Mutating a minibinder against an HTH marR-type domain-containing protein

The target was an HTH marR-type domain-containing protein from Actinomycetota.

Target sequence: MGDEADSEPDQRVFLLLQQAAHRLRIWADRRCVDLAGVTTAQTGALFALHDRPMSTQRELAAALGQRESAVTAMVRRLLDADLVSRHPSPDDHRAHLLALTPAGTAALNLVRPMVAEFNTMLKRVLGADGPASLAAALRTLRDTDEFR

Starting binder: SKEKITFDEYVTVLGSFLEKNGPKLSAEEKQQIPVQGAKFFEKNGETVSIEDLAKFLKKKLPHVDKDLLEEFIEMLKNA

Here is the predicted structure of the unmutated complex.
């Protein structure tokens, strides 16, 4: 039983995952810029603020899985573009809260076709069952305790 | 043709326009079209004159290709 697993070809899953993720990020960045003039990173920040309106920069960074310092320049660019606004906190006058502007909400609506297009491309490239199989495998890797 | 438009209708038409023409515009131009529209609606209410909106956009977006901006304005009128 276990001996038969040793005869399988090395699939280099870790390398392929990194390479595929990089390729998909490049494609997604191009599409987000074409549709709304924002990068994938900026789009992620806009979605995070949509999901949790009125967030501090620290809370936004946590939602993105990043250090606060890693989002500072992006937040400044979103403020300068008027896609995000900054407001004083009602609970702490020294704290500032970030929120989507109407233009920021519009940018999210403009990028929605990218999600549909991506799903269509995944089905075409991987076959009808391929996207579901891949998602199941990726969720298993994300959620397992084996790599703790 | 349509004389007035809401912000939601503006964004819907803009989405169709950018799906067709996005590669012909810079990233800054694509960001600024919804921003300038939002500013106009903030000052003028949730339903605005398309003619007045078109005049404002032409003034605020002078670097956008004139033929492309006119195509967008025509799409607004026909929404």
């Amino acid at each position: 039983m276990g001996d038969e697993a040793d005869s399988e070809p090395d699939q280099r899953v870790f390398l392929l995952l990194q390479q595929a993720a990089h390729r998909l990020r490049i494609w997604a960045d191009r599409r987000c810029v074409d549709l709304a003039g924002v990068t994938t990173a900026q789009t992620g920040a806009l979605f995070a603020l949509h999901d949790r309106p009125m967030s501090t920069q620290r809370e936004l960074a946590a939602a993105l899985g990043q250090r606060e310092s890693a989002v500072t320049a992006m937040v400044r660019r979103l403020l300068d573009a008027d896609l995000v606004s900054r407001h004083p906190s009602p609970d702490d006058h020294r704290a500032h809260l970030l929120a989507l502007t109407p233009a920021g909400t519009a940018a999210l609506n403009l990028v929605r076709p990218m999600v549909a297009e991506f799903n269509t491309m995944l089905k075409r490239v991987l076959g009808a069952d391929g996207p579901a199989s891949l998602a199941a495998a990726l969720r298993t890797l994300r959620d397992t305790d084996e790599f703790r | 043709s349509k004389e007035k438009i809401t912000f939601d209708e503006y964004v819907t038409v803009l989405g169709s326009f950018l799906e067709k023409n996005g590669p012909k515009l810079s990233a800054e131009e694509k960001q600024q079209i919804p921003v300038q529209g939002a500013k106009f609606f903030e000052k003028n209410g949730e339903t605005v004159s398309i003619e007045d909106l078109a005049k404002f956009l032409k003034k605020k977006l002078p670097h956008v290709d004139k033929d492309l901006l006119e195509e967008f304005i025509e799409m607004l009128k026909n929404a």

All structures were computed, and each change in binding reflects a model's prediction for that variant's interface rather than a measurement.

Round 1. There was reason to expect that Pro34 to Tyr, in the binder's second helix, made binding to the target much stronger. Proline had only grazed the target's Ala103, Ala106 and Leu110. Tyrosine settled against these, reached target Ala36, Leu83 and Ala107, and hydrogen-bonded to the Ala36 backbone. Binder Val11 also gained contact with target Leu110. The larger side chain probably filled a hydrophobic hollow that proline had left mostly empty. This variant became the working design.

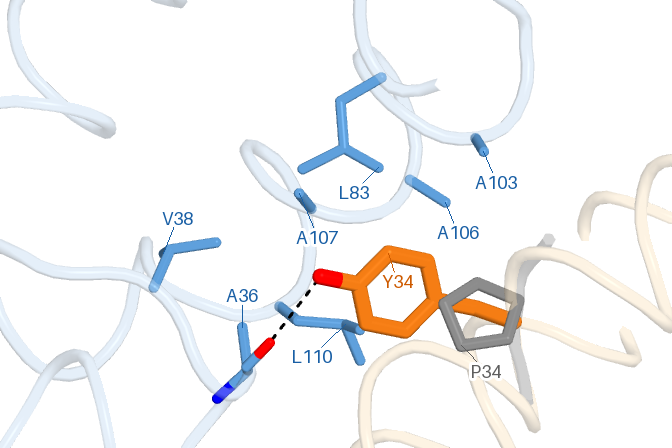
Pro34 to Tyr near target Ala36, Leu83, Ala103 and Leu110, with the old side chain gray, the new one orange and the target's residues blue. Throughout, dashed lines are the polar contacts of just the one model drawn; a bond that most other predictions lack is treated as absent in the text.

Round 2. Summary for Thr6 to Ser, in a strand of the binder: a neutral change in predicted binding. Neither residue made lasting contact with the target, so the lost methyl group presumably had no role at the interface. The working design kept Thr6.

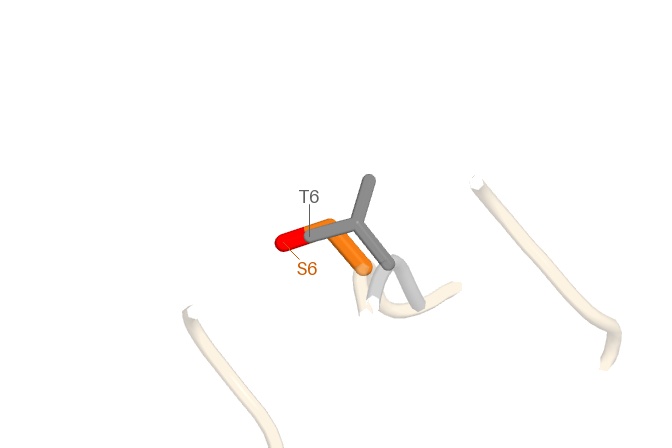
Thr6 to Ser, with no target residue near enough to be drawn.

Round 3. With Glu19 to Ala and Tyr34 to Phe, the binder's predicted hold on the target loosened sharply. Glu19, in the first helix, had rested against target Pro113, and Tyr34 had supplied the hydrogen bond to target Ala36, which phenylalanine has no hydroxyl to make. The variant could not be placed reliably on the target, so its contacts were unknown and neither mutation could be singled out. Both were dropped.

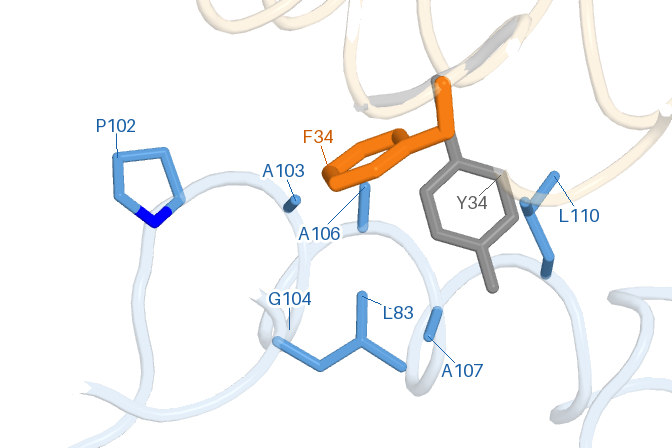
Tyr34 to Phe, overlaid on the earlier design's pose, near target Leu83, Ala103, Ala106 and Leu110.

Round 4. Against the target, the form with Tyr34 to Met and Glu42 to Phe was predicted to perform far worse than the working design. Methionine exchanged the rigid ring in the hollow for a flexible chain. Phenylalanine put a bulky ring where Glu42, in the second helix, had lain against target Pro102. Either might have disturbed the fit, but no dependable bound structure emerged to show how. Neither was kept.

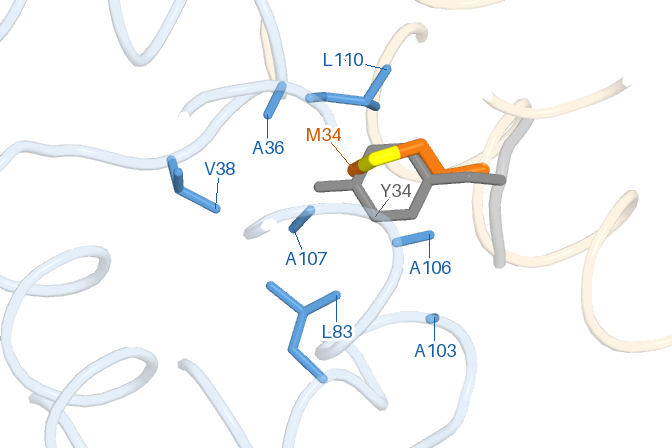
Tyr34 to Met among target Ala36, Leu83, Ala103, Ala107 and Leu110.

Round 5. There was reason to expect that Glu3 to Lys, in a binder loop, made binding neither stronger nor weaker. The position had no steady contact with the target before or after, which probably explained why even a charge reversal mattered little. The working design was unchanged.

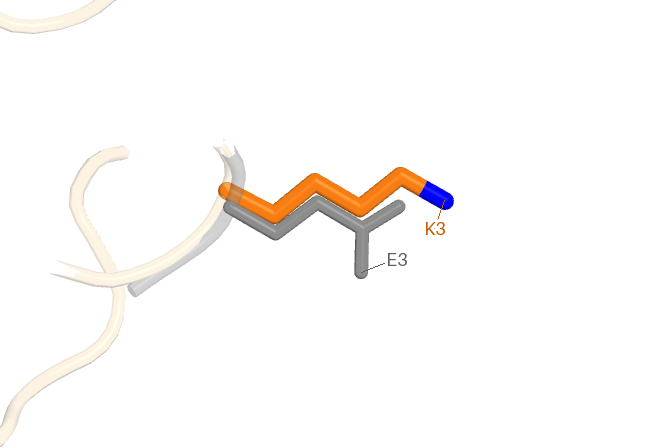
Glu3 to Lys, with no target residue within drawing range.

Round 6. Summary for Thr12 to Asn: a neutral change, as modelled. Although it lay in the first helix next to Val11, which did touch the target, position 12 made no persistent contact with either side chain. One polar residue apparently served as well as the other, and Thr12 stayed.

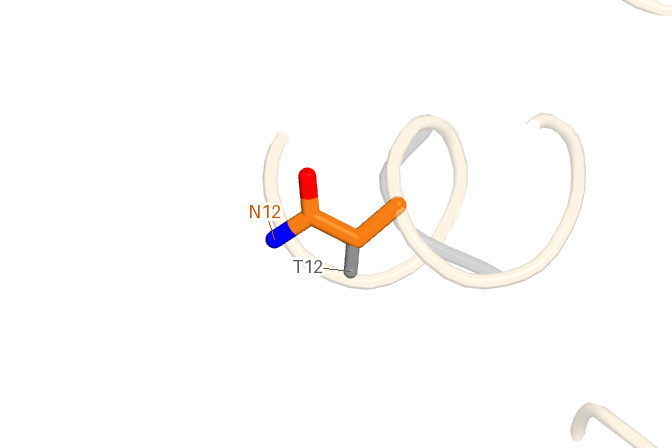
Thr12 to Asn, with no target residue close enough to appear.

Round 7. With Glu3 to Lys and Tyr34 to Ile, the binder's predicted hold on the target tightened. Lys3 again stayed clear of the target and had been neutral alone, so the gain most likely came from Ile34. Isoleucine gave up the hydrogen bond and the contacts with target Leu83, Ala106 and Ala107, but stayed against Ala36, Ala103 and Leu110. Meanwhile binder Leu18 gained contact with target Leu35, and binder Glu19 formed a salt bridge with target Arg31. The compact, branched side chain may have let the first helix seat better while still occupying the hollow. Both mutations entered the working design.

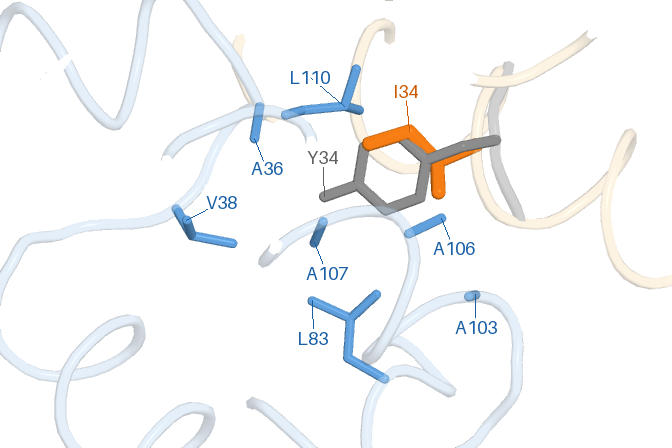
Tyr34 to Ile among target Ala36, Leu83, Ala103, Ala106 and Leu110.

Round 8. Against the target, the Glu42 to Thr form was predicted to perform on a par with the working design. Glutamate had leaned on target Pro102, whereas the shorter threonine only brushed it. That contact, and the negative charge, seemed to contribute little. Glu42 was retained.

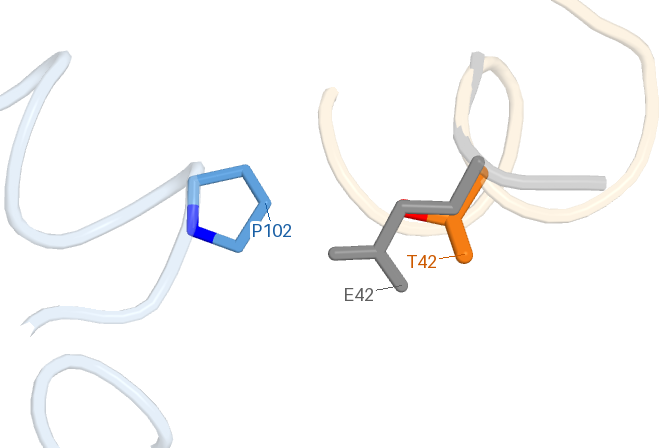
Glu42 to Thr beside target Pro102.

Round 9. There was reason to expect that Leu14 to Asp together with Glu42 to His made binding much weaker. Leu14, in the first helix, had made a hydrophobic contact with target Leu110, and Glu42 had touched target Pro102. The variant's position on the target was too uncertain to yield contacts. Aspartate was the likelier cause, since burying a charge against leucine is costly and position 42 had tolerated threonine, but histidine was not tested alone. Both were discarded.

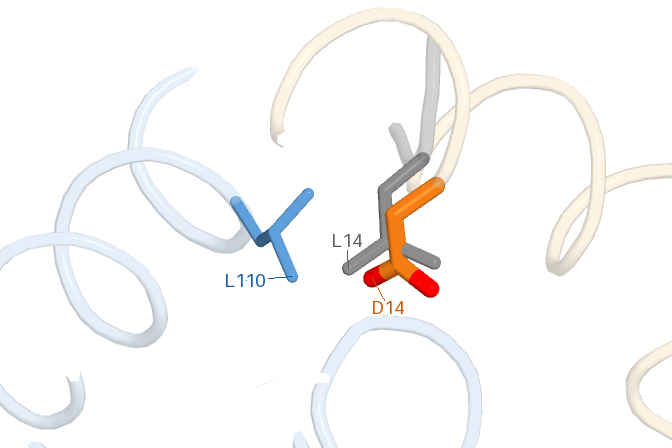
Leu14 to Asp beside target Leu110.

Round 10. Summary for Gly15 to Val, in the first helix: a large predicted setback. Glycine had been in slight contact with target Leu110, and with valine the model found no convincing way to seat the binder. The helix probably passed too close to the target here to accommodate a branched side chain. Gly15 was kept.

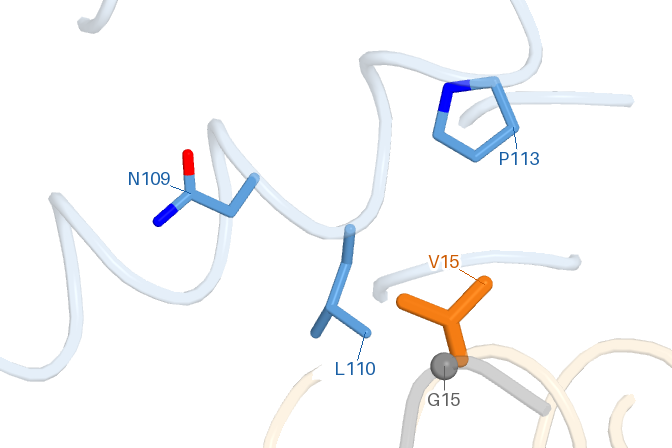
Gly15 to Val near target Asn109, Leu110 and Pro113.

Round 11. With Leu14 to Phe and Ile34 to Val, the binder's modelled hold on the target loosened greatly. Phe14 still met target Leu110, but the shorter Val34 kept only Ala103, losing Ala36 and Leu110. The Glu19 salt bridge disappeared, as did the packing of binder Pro23 against target Asp34 and of binder Gln31 against target Gly37. Binder Phe7 and Lys30 picked up target Pro102 and Ala36, respectively. An underfilled hollow, a ring crowding the interface, or both could have shifted the binder. Neither mutation was carried forward.

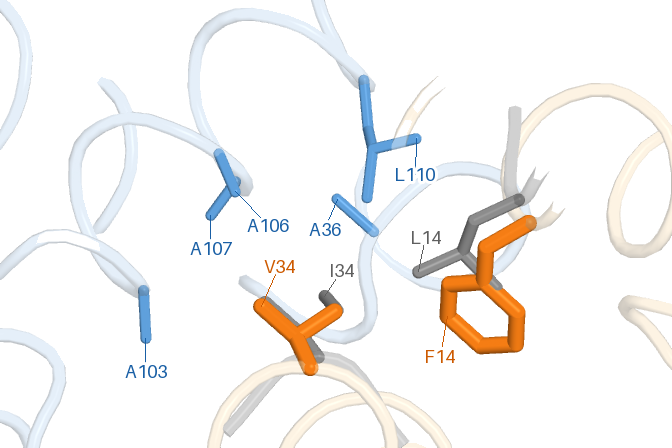
Ile34 to Val and Leu14 to Phe near target Ala36, Ala103, Ala106 and Leu110.

Round 12. Against the target, the Leu18 to Phe form was expected to perform about as well as the working design. The ring preserved this first-helix position's contact with target Leu35 and also reached Leu110. There seemed to be room for a larger hydrophobic residue, though the added contact brought no clear benefit. Leu18 remained.

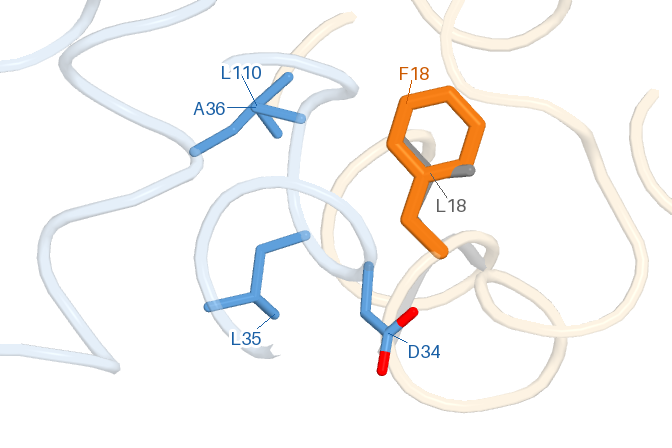
Leu18 to Phe near target Leu35, Ala36 and Leu110.

Round 13. There was reason to expect that Ile34 to Leu made binding weaker. Leucine kept target Ala103 but traded Ala36 and Leu110 for Ala106 and Ala107. Binder Lys30 gained target Ala36, while binder Leu14 lost target Leu110, binder Val35 lost target Ala103, and the Glu19 salt bridge broke. Since the two side chains are the same size, shape was the likely cause: leucine branches farther from the backbone and did not span the hollow from Ala36 to Leu110, as both isoleucine and tyrosine had. Ile34 stayed.

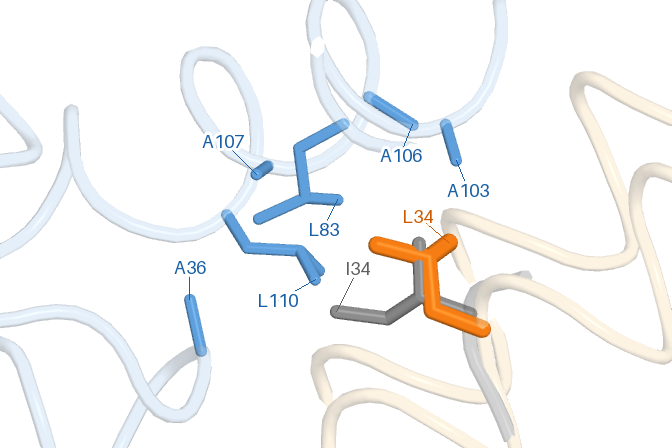
Ile34 to Leu among target Ala36, Ala103, Ala106, Ala107 and Leu110.

Round 14. Summary for Glu19 to Val: a neutral change in the prediction. Valine gave up the salt bridge with target Arg31 and only skimmed target Leu35. The ion pair therefore seemed dispensable, perhaps because water competes for such charges, and its loss was unlikely to be the main reason for the setbacks in rounds 11 and 13. The working design kept Glu19.

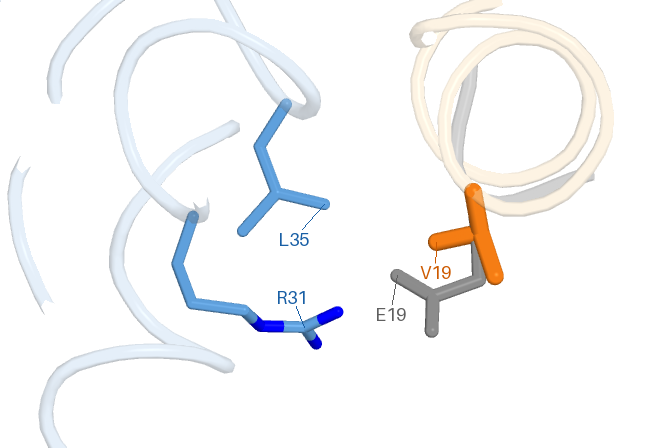
Glu19 to Val near target Arg31 and Leu35.

Round 15. With Val11 to Leu and Ala27 to Leu, the binder's computed hold on the target became much looser. Leu11 stayed against target Ala106 but exchanged Leu110 for the polar Asn109. Leu27, in the second helix, touched target Gly37 as alanine had, but binder Lys30 lost its hydrogen bond to the backbone of target Val33. Extra bulk at either site may have pushed the surfaces out of alignment, and the two effects could not be separated. Both mutations were dropped.

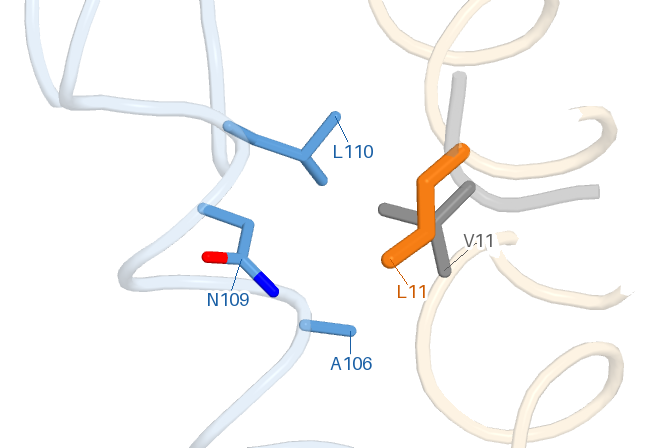
Val11 to Leu near target Ala106, Asn109 and Leu110.

Round 16. Against the target, the form with Leu18 to Phe and Val35 to Ile was predicted to perform far worse than the working design. Phe18 met target Leu35 and Leu110, as it had when neutral alone, which pointed to Ile35 or to the combination. In the second helix, Val35 had sat against target Asp82 and Ala103. Isoleucine kept Asp82 but exchanged Ala103 for Ala81, and binder Leu14 lost target Leu110. The added carbon may have levered the binder away from the target helix bearing Ala103 and Leu110. Neither mutation was kept.

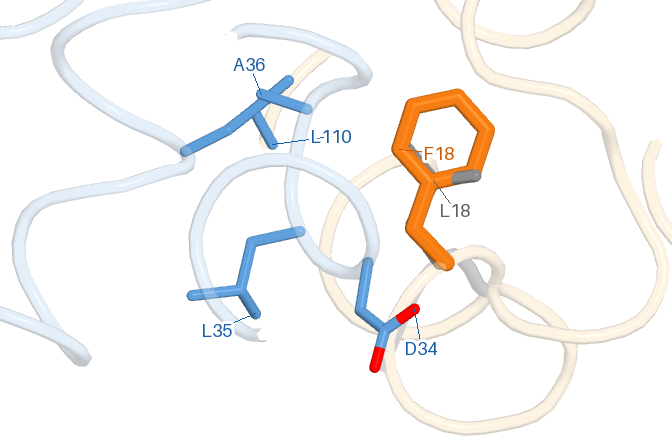
Leu18 to Phe near target Asp34, Leu35, Ala36 and Leu110.

The best design overall came from round 7 and differed from the start by Glu3 to Lys and Pro34 to Ile. It was predicted to bind far better than the starting binder, with a confidently modelled interface.

Final binder: SKKKITFDEYVTVLGSFLEKNGPKLSAEEKQQIIVQGAKFFEKNGETVSIEDLAKFLKKKLPHVDKDLLEEFIEMLKNA

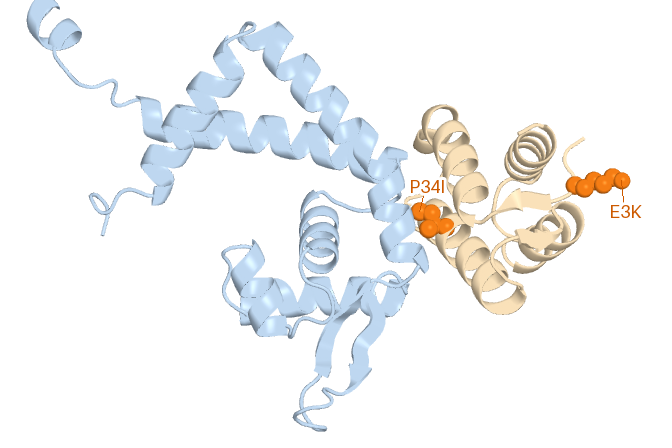
The whole final complex, with the target pale blue, the binder pale orange and the side chains that differ from the start as orange spheres.

For this target, the predictions favored hydrophobic side chains closely fitted to the surface around its Ala36, Ala103, Ala106 and Leu110. Binder position 34 mattered most clearly and did best when it reached both Ala36 and Leu110. Isoleucine was preferred, tyrosine and leucine fell short of it, and proline was far behind. Phenylalanine, methionine and valine fared badly there, but only alongside other mutations.

Around that anchor, the favored binder had Val11 and Leu14 against target Leu110, leucine or phenylalanine at 18 against target Leu35, Val35 against target Asp82 and Ala103, and glycine at 15. Binder Ala27 lay against target Gly37, while binder Lys30 and Gln31 hydrogen-bonded to the backbone of target Val33 and Gly37, although those two were never mutated. Binder positions 3, 6 and 12 tolerated the polar swaps tried, 19 accepted valine and 42 accepted threonine.

The predictions argued against valine at binder position 15 and, less directly, isoleucine at 35. Paired mutations also cast doubt on a charge or a ring at 14, a ring at 42, and extra bulk at 11 or 27. Overall, they favored side chains of the right shape over those that simply touched more of the target.